# Nanobody changes against the NURF301-like bromodomain

The target was the bromodomain of the nucleosome-remodeling factor subunit NURF301-like from Caenorhabditis elegans.

Target sequence: QLTRADYTHVFELLELLLEHRMSTPFRNPVDLNEFPDYEKFIKKPMDLSTITKKVERTEYLYLSQFVNDVNQMFENAKTYNPKGNAVFKCAETMQEVFDKKLIDV

Starting nanobody, numbered sequentially along the chain: DVQLVESGGGLVQPGGSLRLSCAASESTFSDYLMAWYRQGPGEQRELVAVILTDGSTAYADSVKGRFTISRDNAKNMVYLLMSNLRPEDTAVYYCNRTAGGPWGQGTQVTVSS

Backbone model:
């Protein structure tokens, strides 16, 4: 059942992600000049700057749309990077923190 | 790119009212939500209220029923009407679009007898 987004909760979740010390790999879109094979593996790039712009423009009608973009961002990192890589580990940790906070909203 | 200037703060007695203003410099103001935050002494900054592009609003539990956010897209202004003020509302108040900053100087509200 779809729940219309409460933007106080969207902001709480977004601030958690933006302020986390492990957020650095996710702050901006992956640079395709630096990683030219990225688009072969990742079909829906997602990052915190893109999510922030979508929040600012009120593009998320439902919380699940916001959550889907966050999950996509972490899944991309786990897909592109080998298990044990620093970015993979950041995605694992931040996904856990996000999931725990999401229960409380 | 956008400049946001907060004003309207001051010293007020408990139970009093203030209206804060936030002036935006950008012509695309109506395309974006706006929010008020506050930061009390020694505390983390917290969201107070948000107003979406369609005019719908949401409030932190601590201010529901006492604070009202509104916007005037023609003037690129957002407002926070604060009523029945309490000492715990003492803070620097900031307006912003995003949760992550950047932050202006804010406007100080002090609720004290």
């Amino acid at each position: 059942q779809l729940t219309r987004a409460d933007y106080t909760h969207v902001f709480e979740l977004l601030e958690l992600l933006l302020e986390h010390r492990m957020s650095t790999p996710f702050r901006n879109p992956v640079d395709l000049n630096e990683f030219p094979d990225y688009e072969k593996f990742i079909k829906k790039p997602m990052d915190l700057s893109t999510i922030t712009k979508k929040v600012e423009r009120t593009e998320y009608l439902y919380l699940s749309q916001f959550v889907n973009d966050v999950n996509q961002m972490f899944e991309n990192a786990k897909t592109y990077n080998p298990k044990g890589n620093a970015v993979f580990k950041c995605a694992e940790t931040m996904q856990e923190v996000f999931d725990k906070k999401l229960i409380d909203v | 790119d956008v400049q946001l200037v907060e004003s309207g703060g001051g010293l007020v007695q408990p139970g009093g009212s203030l209206r804060l203003s936030c002036a935006a410099s950008e012509s695309t103001f109506s395309d974006y939500l706006m929010a008020w935050y506050r930061q009390g002494p020694g505390e983390q900054r917290e969201l107070v209220a948000v107003i979406l592009t369609d005019g719908s609003t949401a409030y932190a539990d601590s201010v529901k029923g006492r604070f009202t956010i509104s916007r005037d897209n023609a003037k690129n202004m957002v407002y926070l009407l604060m009523s029945n003020l309490r000492p715990e509302d003492t803070a620097v108040y900031y307006c912003n679009r995003t949760a992550g900053g950047p932050w202006g100087q804010g406007t100080q509200v002090t609720v004290s007898s």

All structures and binding outcomes here are predictions from modeled interfaces, not measurements.

## Trial 1: L33M/T98N

Binder L33, in CDR1, rested against target Y7, F11, V55 and E56 and shared a backbone hydrogen bond with E56. Binder T98, in CDR3, also touched target E56. The pair of changes was expected to hurt binding badly. The model could not place the variant reliably, and neither change could be blamed alone.

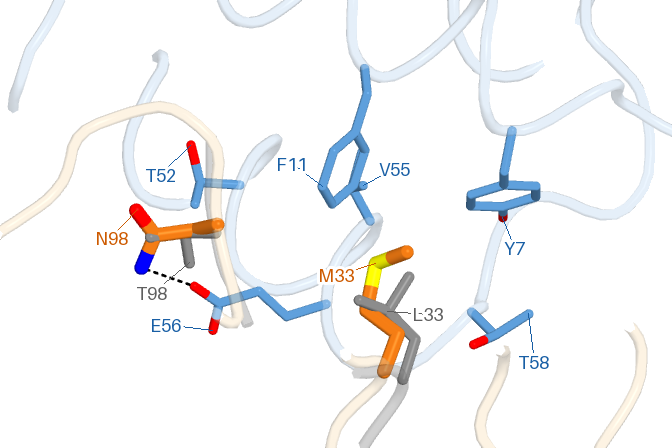
L33M/T98N near target Y7, F11, V55 and E56, with old side chains gray, new ones orange and target residues blue. Here and below, any dashes link polar atoms that lie close in one sampled model; only those that persist from model to model count as bonds in the text.

## Trial 2: L33I/Y59D

L33 was changed again, together with CDR2's Y59, which only grazed target T8. A large loss was expected, and no dependable binding geometry emerged. Isoleucine branches closer to the backbone than leucine and may have fitted poorly, though the new charge at 59 could also have mattered.

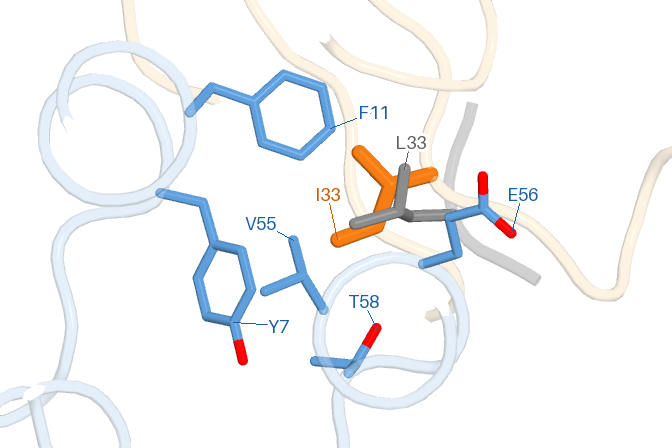
L33I near target Y7, F11, V55 and E56.

## Trial 3: Y59L/A99I

Binder Y59 lay at the edge of target T8, and CDR3's A99 touched target E15. These changes were expected to help, and both entered the baseline. L59 remained peripheral, but I99 reached target F11, L14, E15 and L18. Binder D54 gained a salt bridge to target R4, while binder R97 left target E56. Broader nonpolar contact at 99 was a plausible, unisolated cause.

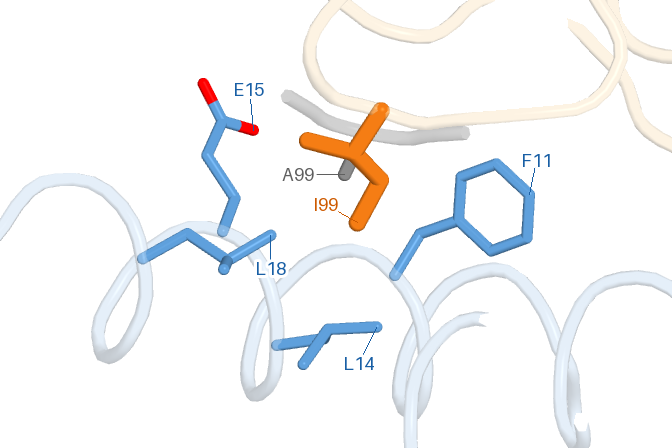
A99I beside target F11, L14, E15 and L18.

## Trial 4: L33V/L52K/T98A

Besides L33, this trial altered CDR2's L52, which lay against target Y7 and T58, and binder T98, now hydrogen-bonded to target E56. The combination was expected to hurt severely. Its placement was uncertain, perhaps because it shortened one leucine, replaced another with a charge and removed a hydroxyl all at once.

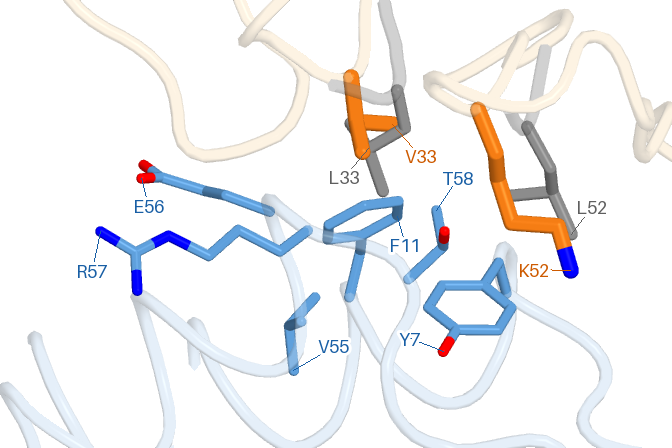
L33V/L52K near target Y7, F11, V55, E56 and T58.

## Trial 5: L33Y

Binder L33, seated among target Y7, F11, V55 and E56, was changed alone. Tyrosine was expected to hurt greatly, and again no trustworthy complex formed. The ring was probably too bulky for a site that suited leucine's shape.

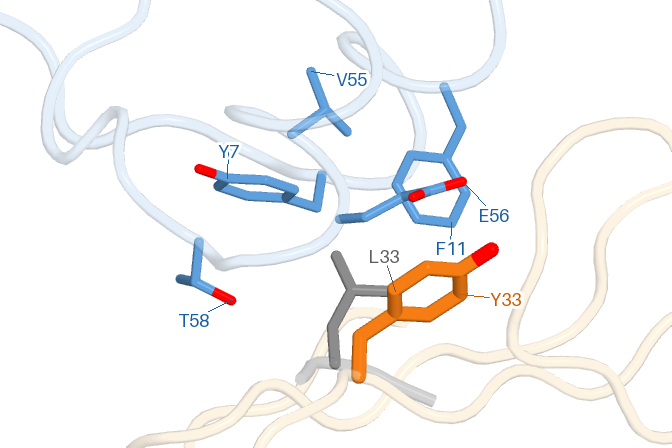
L33Y near target Y7, F11, V55 and E56.

## Trial 6: D31L/Y32W

In CDR1, D31 brushed target E56 and R57, while Y32 lay firmly against them. The prediction was that these changes would hurt considerably. Yet L31 and W32 kept much the same contacts, which left the loss unexplained.

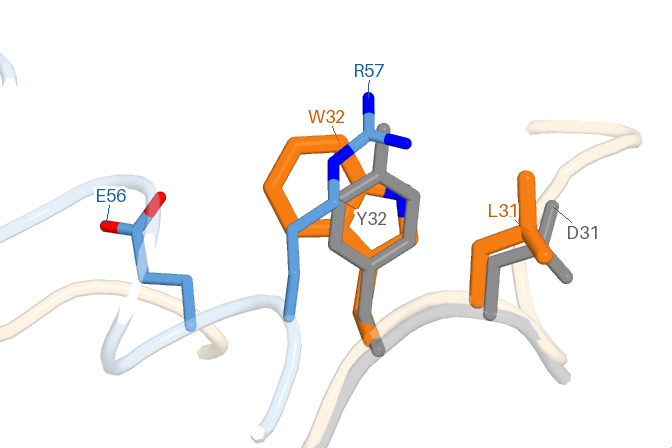
D31L/Y32W beside target E56 and R57.

## Trial 7: Y32F/I99M

Binder Y32 covered target E56 and R57, and binder I99 spanned target F11, L14, E15 and L18. Little difference in binding was expected, so the baseline stayed. F32 kept the tyrosine's partners, M99 shifted to target E15 and E19, and binder R97 regained target E56. Unless the changes offset each other, neither the hydroxyl at 32 nor the exact contacts at 99 seemed essential.

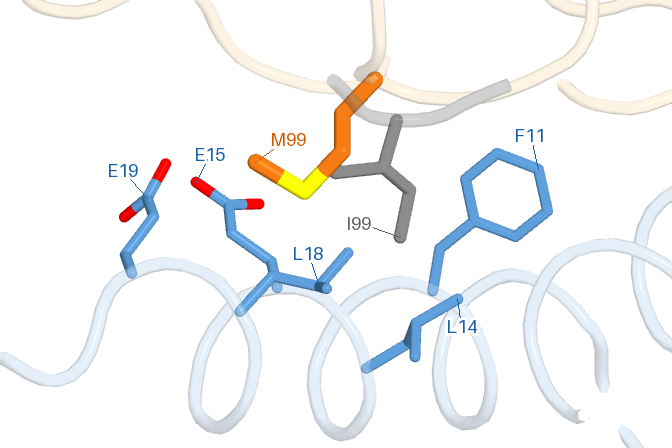
I99M near target F11, L14, E15, L18 and E19.

## Trial 8: A58T/L59T

In CDR2, A58 skimmed target D6, Y7 and T8, and L59 skimmed T8. The two threonines were expected to hurt. Binder T58 made firmer contact with target T8 and binder T59 stayed marginal, so the contacts offered no clear reason.

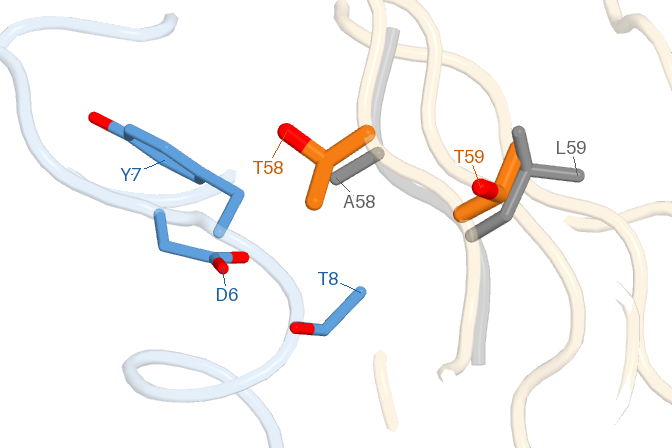
A58T/L59T near target D6, Y7 and T8.

## Trial 9: Y32I

Binder Y32, lying against target E56 and R57, became isoleucine. This too was expected to hurt. I32 scarcely reached either residue, and a new hydrogen bond from binder T53 to target T58 did not compensate. A flat ring probably covered these long side chains better.

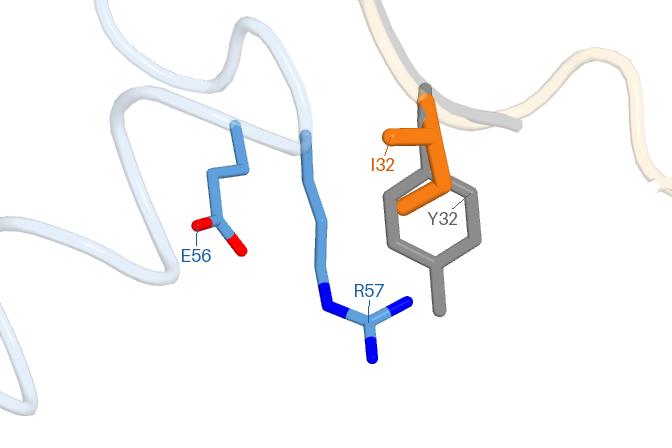
Y32I beside target E56 and R57.

## Trial 10: G101S

CDR3's G101 had no lasting contact with the target. Serine was expected to help and joined the baseline. S101 itself only brushed target E56, but its neighbors shifted: binder R97 regained target E56, binder T98 added target F11 and T52, and binder I99 left target F11 and L14. Replacing a flexible glycine may have favored a better loop shape.

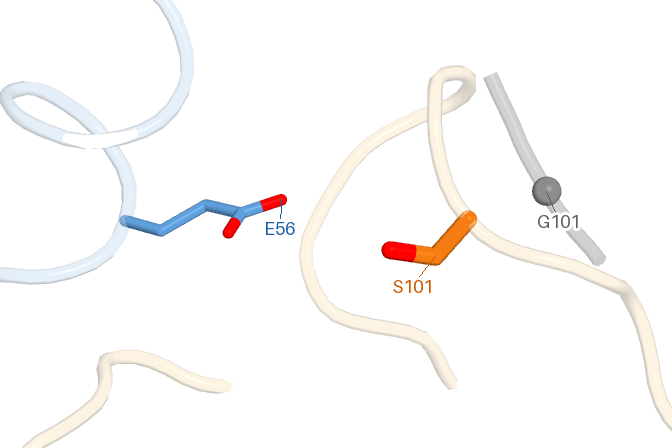
G101S near target E56.

## Trial 11: L33Q/T53Q

Binder L33 occupied its largely nonpolar site by target Y7, F11 and V55, and CDR2's T53 touched target T58. Two glutamines were expected to hurt heavily, and the model found no convincing arrangement. A polar amide at 33 probably suited that site poorly, although T53Q was not tested separately.

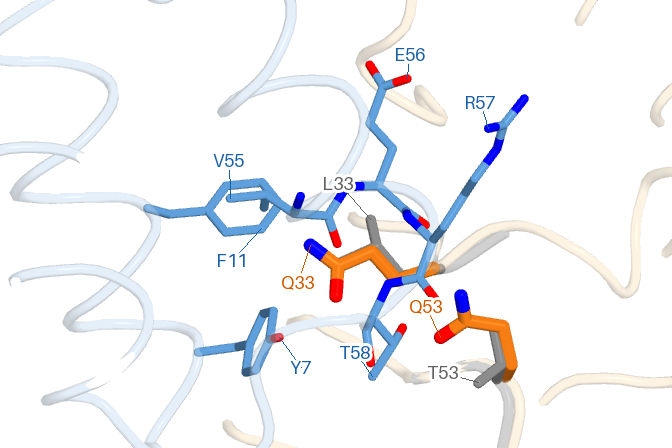
L33Q/T53Q laid onto the earlier design's pose, near target Y7, F11, V55, E56 and T58.

## Trial 12: D31V

Binder D31 made only light contact with target E56 and R57. The change was expected to hurt. V31 remained just as peripheral, and binder R97 even gained a salt bridge to target E56. Aspartate may have offered favorable charge near target R57 or better solvation, which would also fit the loss with D31L/Y32W.

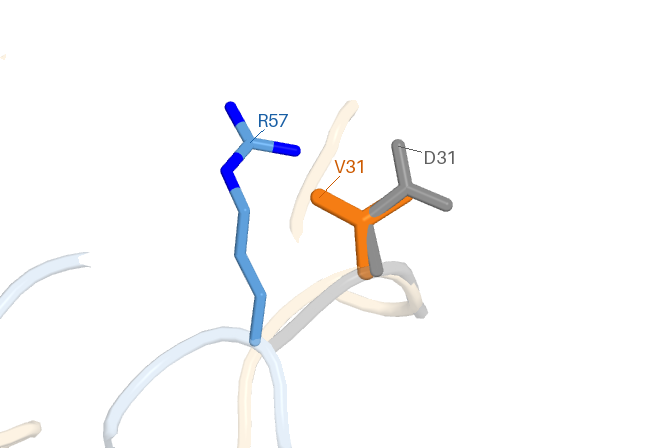
D31V near target R57.

## Trial 13: A35M/T53S/T98R

Binder A35, in CDR1, touched target F11, and binder T53 touched target T58. Binder T98 contacted target F11, T52 and E56, hydrogen-bonding to the last. Together the changes were expected to hurt substantially.

M35 still met target F11 and S53 hydrogen-bonded to target T58, but R98 hardly reached target E56. Binder Y37 lost target F11, binder R97 lost target E56, and binder I99 moved from target E15 toward F11, T52 and V55. The larger side chains may have crowded the interface around F11.

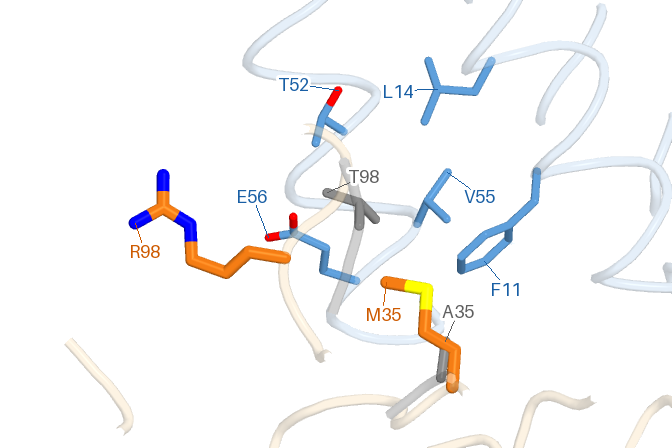
A35M/T98R near target F11, L14, T52, V55 and E56.

## Trial 14: Y32F/V50Y/L59H

Binder Y32 lay against target E56 and R57, CDR2's V50 against target F11, and binder L59 just within reach of target T8. These changes were expected to hurt markedly.

F32 kept its contacts and H59 lost touch. Y50 contacted target Y7 and F11 and hydrogen-bonded to Y7's backbone, and binder R97 formed a salt bridge with target E56. However, binder A35 and framework Y37 both lost target F11, and Y37 lost a hydrogen bond to target E15. The ring at 50 may have pushed these neighbors away.

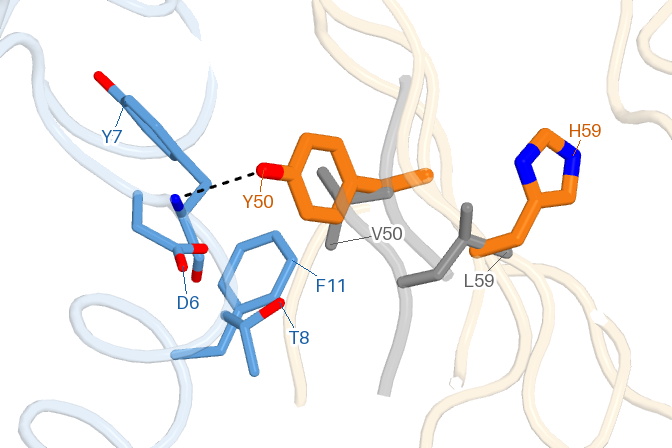
V50Y/L59H near target D6, Y7, T8 and F11.

## Trial 15: Y32K/V50F/R97Y

Binder Y32 and R97 both touched target E56, with Y32 also on target R57, while binder V50 touched target F11. The set was expected to hurt a great deal. It could not be positioned with confidence. Crowding at 50 was again possible, but so was harm from losing the ring at 32 or the charge at 97.

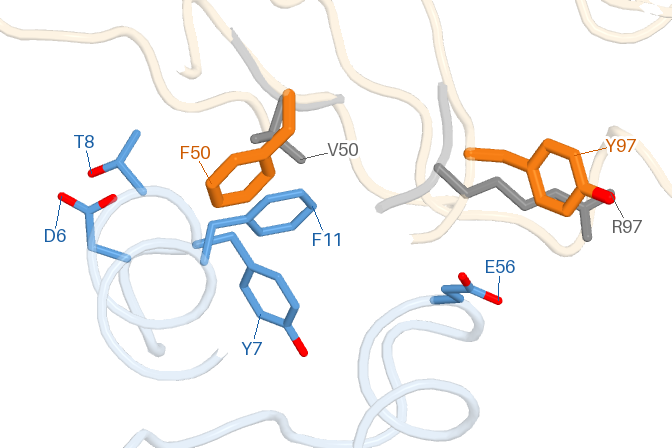
V50F/R97Y laid onto the earlier design's pose, near target Y7, T8, F11 and E56.

## Trial 16: S56D/L59Y/G100A

Neither CDR2's S56 nor CDR3's G100 held a steady target contact, and binder L59 grazed target T8. The three changes were expected to help and became the baseline.

Binder D56 formed a salt bridge with target R4, a loop residue already paired with binder D54. A100 lightly touched target L18 and T52, the restored Y59 stayed peripheral, and binder T53 gained a backbone hydrogen bond to target T58. Charge pairing was a likely contributor, though no variant isolated it.

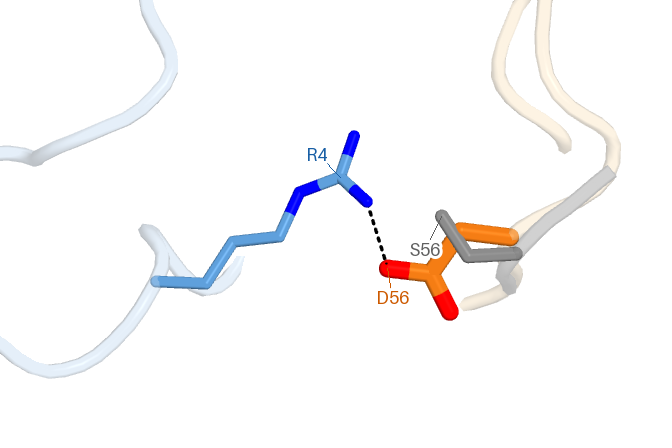
S56D beside target R4.

## Trial 17: I99D

Binder I99 rested along a target helix at E15, L18 and E19. Aspartate was expected to hurt, and the baseline was kept. D99 sat close to both glutamates, suggesting repulsion, and binder Y37 lost its hydrogen bond to target E15.

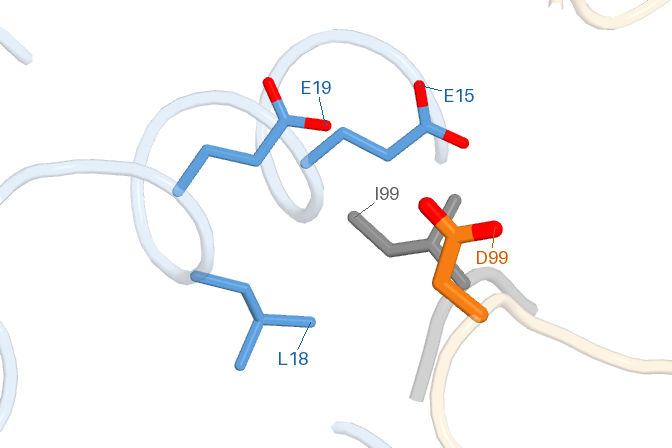
I99D near target E15, L18 and E19.

## The resulting design

The best design came from trial 16 and carried S56D/A99I/G100A/G101S, with position 59 back at tyrosine. It had a confidently modeled interface and was predicted to bind far better than the start.

Final sequence: DVQLVESGGGLVQPGGSLRLSCAASESTFSDYLMAWYRQGPGEQRELVAVILTDGDTAYADSVKGRFTISRDNAKNMVYLLMSNLRPEDTAVYYCNRTIASPWGQGTQVTVSS

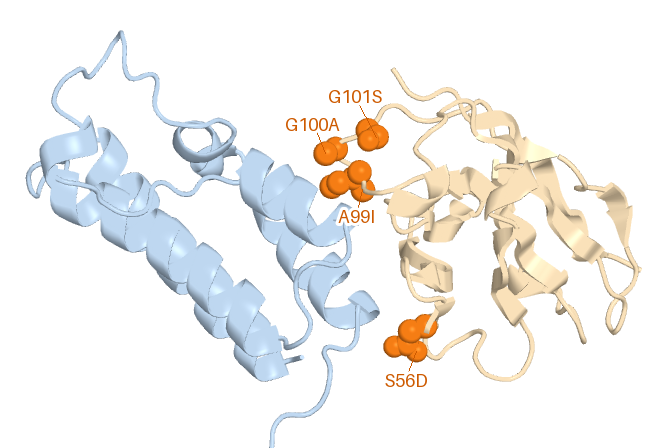
The final complex, with the target pale blue, the binder pale orange and side chains differing from the start as orange spheres.

## What the predictions favor for this target

The predictions favored a close nonpolar fit around the target's helical Y7, F11 and V55, supplied by binder L33, A35, Y37, L47, V50 and L52. Leucine at 33 looked especially important: every variant replacing it lost a reliable pose, though only L33Y was tested alone. Small side chains appeared preferable at 35 and 50, where enlargements occurred only in strongly unfavorable combinations.

Near target E56 and R57, the favored binder residues were tyrosine or possibly phenylalanine at 32, aspartate at 31 and a hydrogen-bonding threonine at 98, alongside R97. CDR3 did best with a sizeable nonpolar residue at 99 and serine at 101. In CDR2, binder D54 and D56 complemented target R4, while binder T53 met target T58.

The predictions argued against negative charge facing target E15 and E19, nonpolar replacements at binder 31, and added bulk around target F11, even when that bulk made new contacts of its own.